# Side-chain choices in a minibinder against a RelE/StbE toxin

The target was a type II toxin-antitoxin system mRNA interferase toxin of the RelE/StbE family, from the Terrabacteria group.

Target sequence: MVYKLKYEKKAIKQIQKLDNSVKIMLKKWIEKNLLNTENPRIHGKALVGDKSGFWRYRIGNYRLITEIRDDELLIIAISFEHRSSVYKK

Starting binder sequence: MSLEERVEKLLDEIDDFEDKLPKNLKYMYKKAKEEMYAAKTVKEIEAVIKKLEKEAKKNPKYAKQIKKIIELYKVKLEDFKEKEAKKAKQ

This is the structural model for those sequences.
């Protein structure tokens, strides 16, 4: 059973603003680790409660946050941000 | 600070050293992550933390790093206990 990847509007906007080299890095990482995966959790870590479905991935100095919906076989990319901007406010 | 923000900050700190850990401690952390994901009771989570506490004593060179992982899991344990207490009042 393989998972499909979708993007929220927030994640799309964040990715569109990135340098092309960062976009290429993200694309390659996703193709390797998330695209049509049978195990969306293997390369990430649970963000809150381990059963909540929210997962965090390290991609260079960026962090990808997803929601994994097992009943729909979906991975939803919620945000993609540089690590320094994720919790500095 | 929200629970989500506390967990993200700790994970970010762990990111700084995780790849630099020796192979045996990387494996220890991998197994701890698996056990935390599978845990269904307070006692199971406490057992993971206790194993890590023993590892910190055995590995003084990396005790600070292991204690950071323990801090992460104690935050998750606190959350798990609060959710269990709410269920018990139902």
């Amino acid at each position: 059973m393989v998972y499909k990847l979708k993007y929220e509007k927030k994640a799309i906007k964040q990715i569109q603003k990135l340098d092309n080299s960062v976009k290429i890095m993200l694309k390659k990482w996703i193709e390797k680790n998330l695209l049509n995966t049978e195990n969306p959790r293997i390369h990430g870590k649970a963000l809150v409660g381990d059963k909540s479905g929210f997962w965090r991935y390290r991609i260079g100095n960026y962090r990808l946050i997803t929601e994994i919906r097992d009943d729909e076989l979906l991975i939803i990319a919620i945000s993609f941000e540089h690590r320094s901007s994720v919790y500095k406010k | 600070m929200s629970l989500e923000e506390r967990v993200e900050k700790l994970l970010d700190e762990i990111d700084d050293f995780e790849d630099k850990l020796p192979k045996n401690l990387k494996y220890m952390y991998k197994k701890a992550k698996e056990e935390m994901y599978a845990a269904k009771t307070v006692k199971e989570i406490e057992a993971v933390i206790k194993k890590l506490e023993k590892e910190a004593k055995k590995n003084p060179k990396y005790a600070k790093q292991i204690k950071k992982i323990i801090e992460l899991y104690k935050v998750k344990l606190e959350d798990f206990k609060e959710k269990e207490a709410k269920k018990a009042k139902q």

All structures and outcomes here were computed from models of the binding interface, not measured.

## Helix 1 and the target's basic patch

The first design combined E4->A and D15->E in binder helix 1. E4 had rested against target V48, while D15 had formed salt bridges with target K45, R56, R58 and R63. Predicted affinity was far lower, and the starting binder remained the parent. No reliable binding mode emerged. Glutamate keeps the charge but reaches farther, which may have upset those bridges, though either mutation could have been responsible.

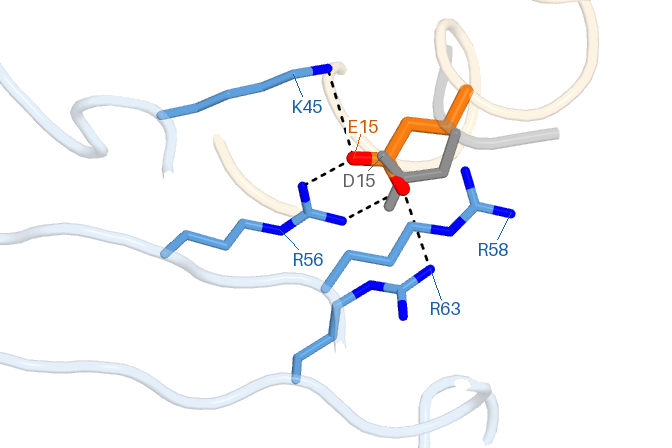
D15->E with target K45, R56, R58 and R63, showing the old side chain in gray, the new one in orange and target residues in blue. Only one of the repeated predictions is pictured each time, with dashes for its possible hydrogen bonds; the text follows the consensus of the predictions, so the two can differ.

L11->E put an acid where a helix 1 leucine had lain against target K45 and R56. The design ranked far lower and could not be placed on the target with confidence. Lysine and arginine have hydrocarbon stems behind their charged tips, and these probably suited a nonpolar partner.

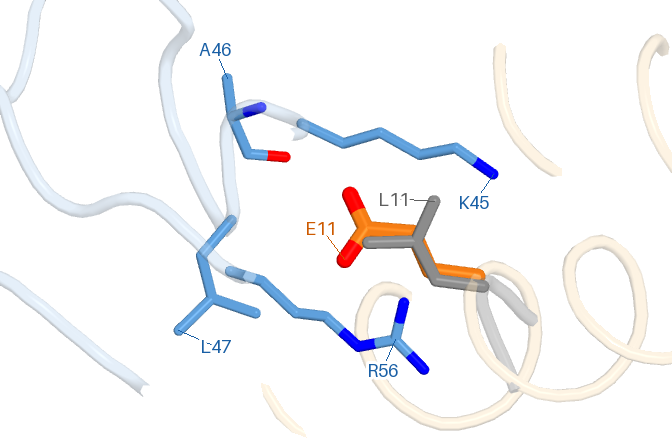
L11->E laid onto the parent's pose, with target K45, A46, L47 and R56.

## Helices 1 and 2 around target K45

In helix 2, Y29->Q replaced a ring that had leaned on target K45. This design was predicted to bind more tightly and became the parent. Q29 only grazed K45, and binder D15 lost its bridge to that lysine, but binder K33 and Y37 gained backbone hydrogen bonds with target G44 and K51, respectively. The benefit may have come from helix 2 settling differently.

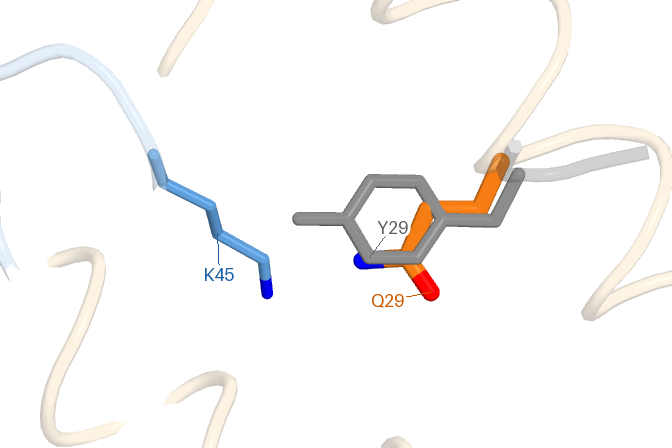
Y29->Q beside target K45.

D15->N removed the charge that still paired with target R56, R58 and R63. Predicted affinity fell sharply, and the model found no dependable pose. Asparagine is close to aspartate in size and shape, so the negative charge was probably what the arginines required.

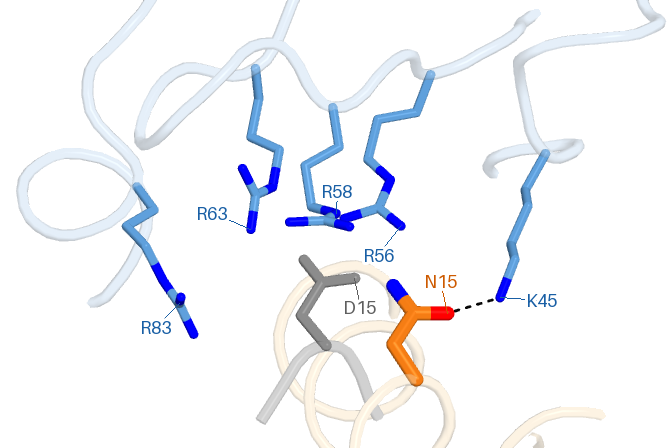
D15->N with target K45, R56, R58, R63 and R83.

L11->M offered target K45 and R56 a longer, unbranched nonpolar side chain in place of the leucine they had touched. The design ranked lower, with an uncertain placement. The penalty was milder than for glutamate, suggesting that both leucine's nonpolar character and its shape mattered.

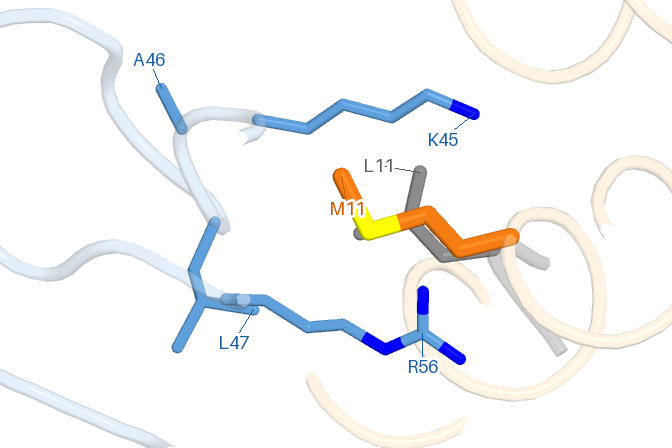
L11->M near target K45, A46, L47 and R56.

## Helix 2 and the target's G44–S52 loop

M36->K added a positive charge at a helix 2 position that had only brushed target D50. The design was predicted to bind far more weakly. It gave no trustworthy complex, and thus no evidence of a salt bridge to D50. Methionine may have been supporting the binder's own helical packing.

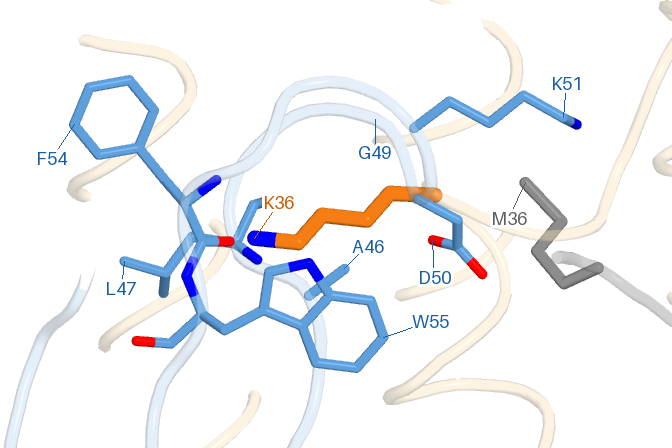
M36->K laid onto the parent's pose, with target residues including L47, D50, K51 and W55.

K33->S shortened the helix 2 residue that had hydrogen-bonded to the backbone of target G44. Predicted affinity was higher, and the mutation joined Y29->Q in the parent. S33 made no lasting contact. Binder E4 gained a contact with target G49 and a hydrogen bond to the backbone of D50, despite their like charges, while binder V7 left target L47 and binder E8 lost its bridge to target R56. Removing the long lysine may have let the binder sit more favorably along the loop.

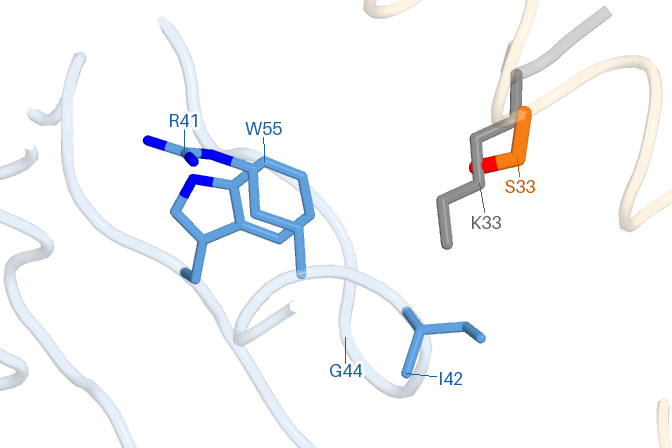
K33->S with target R41, I42, G44 and W55.

## Contacts flanking the basic patch

The next design paired D19->P in helix 1 with K76->R in helix 4. D19 had bridged to target R58, and K76 had hydrogen-bonded to the backbone of target A46. The pair ranked far lower. The binder shifted, with P19 making no stable contact and R76 pairing with target E67. Binder D79 lost target V48 and G49, and binder K83 lost target S52. Proline may have distorted helix 1, or arginine may have drawn helix 4 away.

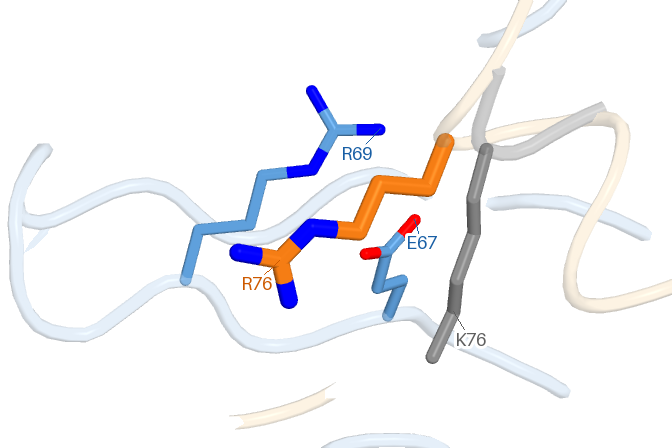
K76->R near target E67 and R69, with the parent laid onto the new pose.

Q29->N trimmed the binder glutamine that had skimmed target K45. Predicted affinity was essentially unchanged, and the parent kept Q29. N29 had no persistent partner, so that faint contact had probably contributed little.

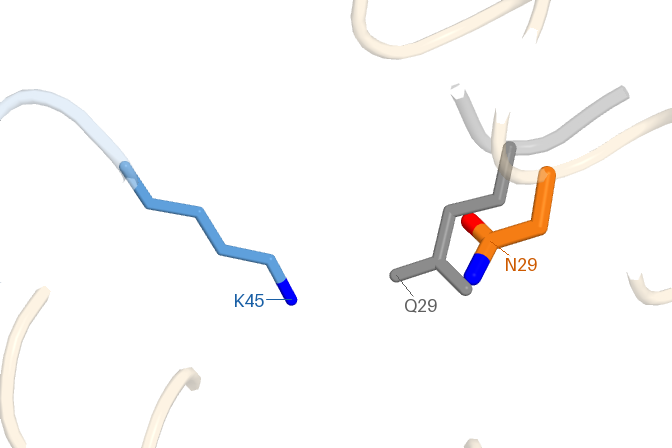
Q29->N beside target K45.

E18->N and D19->N neutralized neighboring helix 1 acids. Both had paired with target R58, and E18 also with K45. Binding was predicted to be much weaker, with no well-defined pose. Lost charge complementarity was the likely cause, although the two mutations' shares could not be separated.

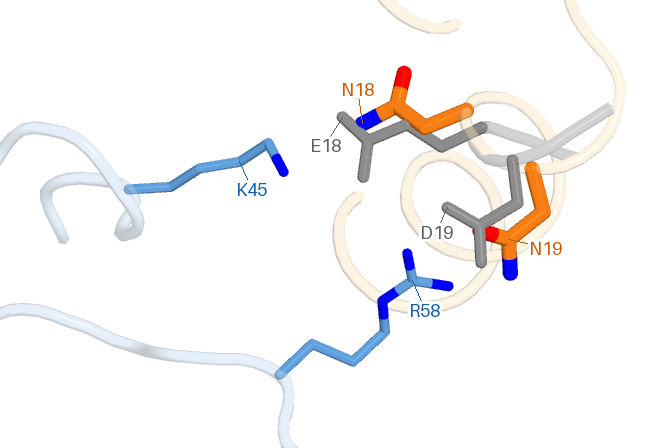
E18->N and D19->N laid onto the parent's pose, with target K45 and R58.

Y37->K replaced a helix 2 tyrosine that had lain against target R41 and W55 and hydrogen-bonded to R41. The design ranked far below the parent. K37 held no consistent contact, and binder D12 lost its backbone hydrogen bond with target R83, although binder D15 regained its bridge to target K45. Lysine probably could not replace the ring's broad surface, and R41 may have repelled it.

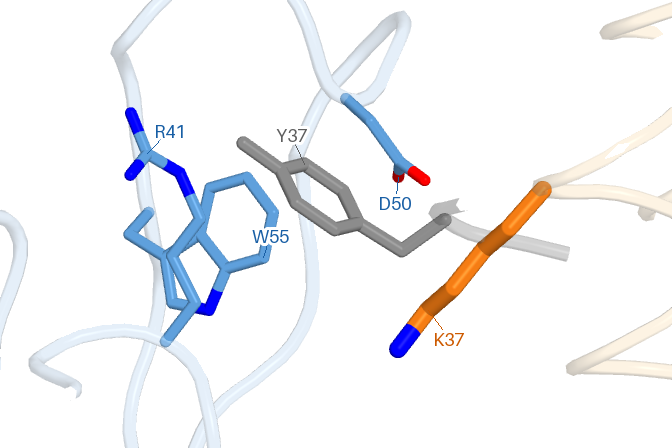
Y37->K with target R41, D50 and W55.

## The binding face of helix 1 and its neighbors

V7->W and D15->Y brought two aromatic rings into helix 1. V7 had touched target V48, while D15 had bridged to target R56 and R63 and rested against R58. Predicted affinity was far lower, and the binder's position was unresolved. Losing the acid probably hurt, as it had with asparagine, and tryptophan's bulk may have added to the cost.

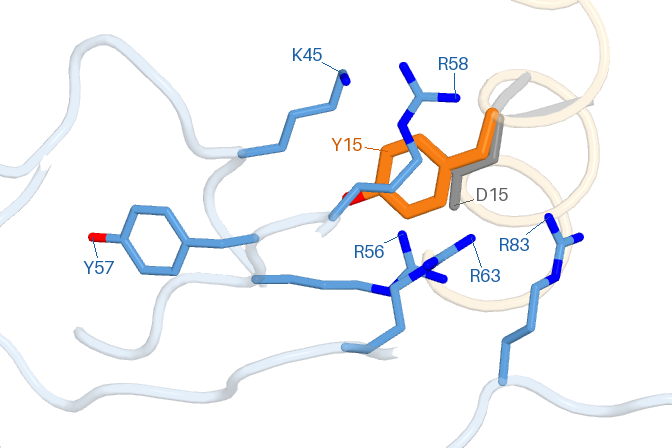
D15->Y laid onto the parent's pose, with target residues including R56, R58 and R63.

E8->D shortened a helix 1 acid that had paired with target K51, while K83->E reversed the charge of a helix 4 lysine that had hydrogen-bonded to target S52. This design ranked much lower and yielded no convincing complex. Aspartate may have fallen short of K51, or the new glutamate may have suited the loop poorly.

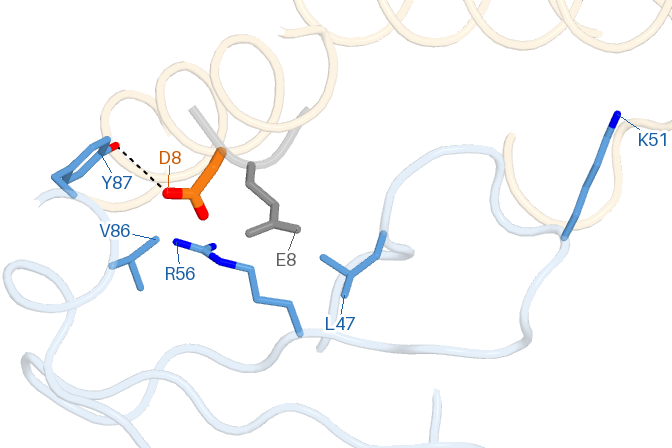
E8->D with target L47, K51, R56, V86 and Y87.

V7->M and K30->M changed binder residues that had touched target V48 from helix 1 and target I42 from helix 2. The design was predicted to bind far more weakly. Each methionine kept its predecessor's partner, so the contacts did not explain the drop.

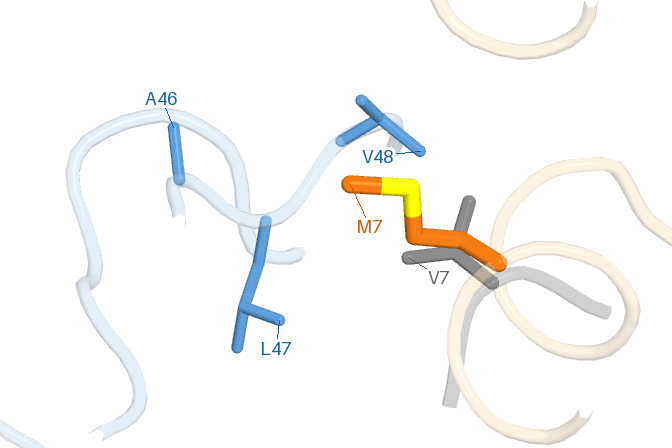
V7->M beside target A46, L47 and V48.

D15->E was then made alone, lengthening the acid that had bridged to target R56 and R63 and touched R58. The design ranked lower. E15 kept both bridges and also touched target L47 and I65, but the binder adopted a different pose. The longer side chain apparently preserved the pairing only in a less favorable arrangement.

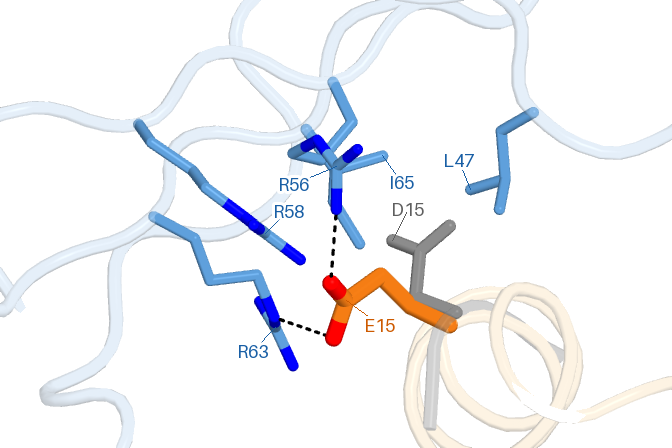
D15->E with target L47, R56, R58, R63 and I65, with the parent laid onto the new pose.

## Helices 2 and 4 at target K45–V48

Q29->Y restored the starting tyrosine where glutamine had grazed target K45, and K76->Y replaced the lysine that had hydrogen-bonded to the backbone of target A46. Predicted affinity was far higher, and both mutations were kept. Y76 preserved that hydrogen bond while also resting on target V48, and Y29 again lay against K45. Binder Y37 moved from target R41 to K45 and the A46 backbone, and binder D12 gained a salt bridge with target R83.

Tyrosine can supply both a hydrogen bond and a nonpolar face, which plausibly suited position 76. Neither mutation was tested alone on this parent, however, and glutamine had earlier outranked tyrosine at 29, so the value of that ring remained uncertain.

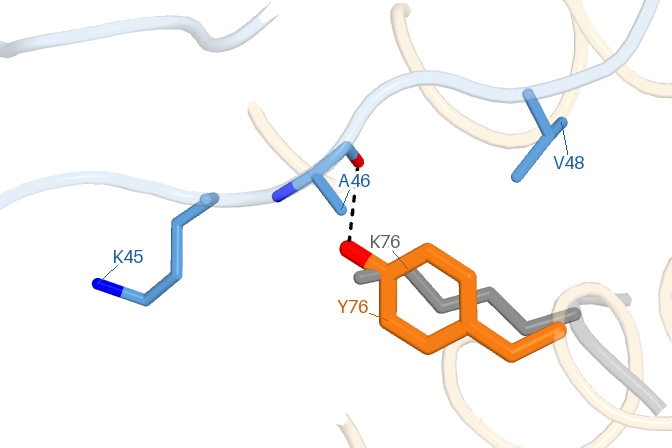
K76->Y with target K45, A46 and V48.

## The interface as a whole

The design with Y29 and Y76 ranked highest overall and was predicted to bind far more tightly than the start. Because position 29 had reverted, its only net mutations were K33->S and K76->Y.

Final binder sequence: MSLEERVEKLLDEIDDFEDKLPKNLKYMYKKASEEMYAAKTVKEIEAVIKKLEKEAKKNPKYAKQIKKIIELYKVYLEDFKEKEAKKAKQ

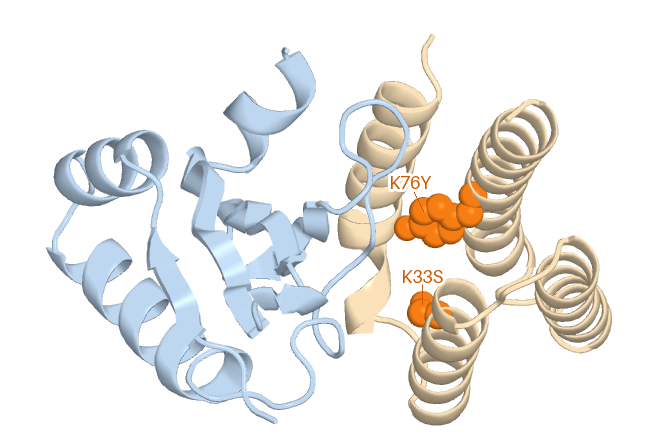
The final complex, with the target in pale blue, the binder in pale orange and the side chains from K33->S and K76->Y as orange spheres.

The predictions favored an acidic helix 1, with binder D12 and D16 facing target R83, D15 among target R56, R58 and R63, and E18 and D19 near target R58. Position 15 appeared to need both aspartate's charge and its short reach, while position 11 did best with leucine against target K45 and R56.

Along the target loop, the favored design had tyrosines at binder 37 and 76, each combining packing with a hydrogen bond to the backbone of target A46, and a small serine at 33. It also kept binder V7 and D79 on target V48, binder E8 on target K51 and binder K83 on target S52. Position 29 was comparatively tolerant.

The predictions argued against neutralizing the helix 1 acids, enlarging residue 15, charging position 11, or placing lysine at 36 or 37. Proline at 19, arginine at 76 and larger residues at 7 were also disfavored, though each was seen only alongside another mutation.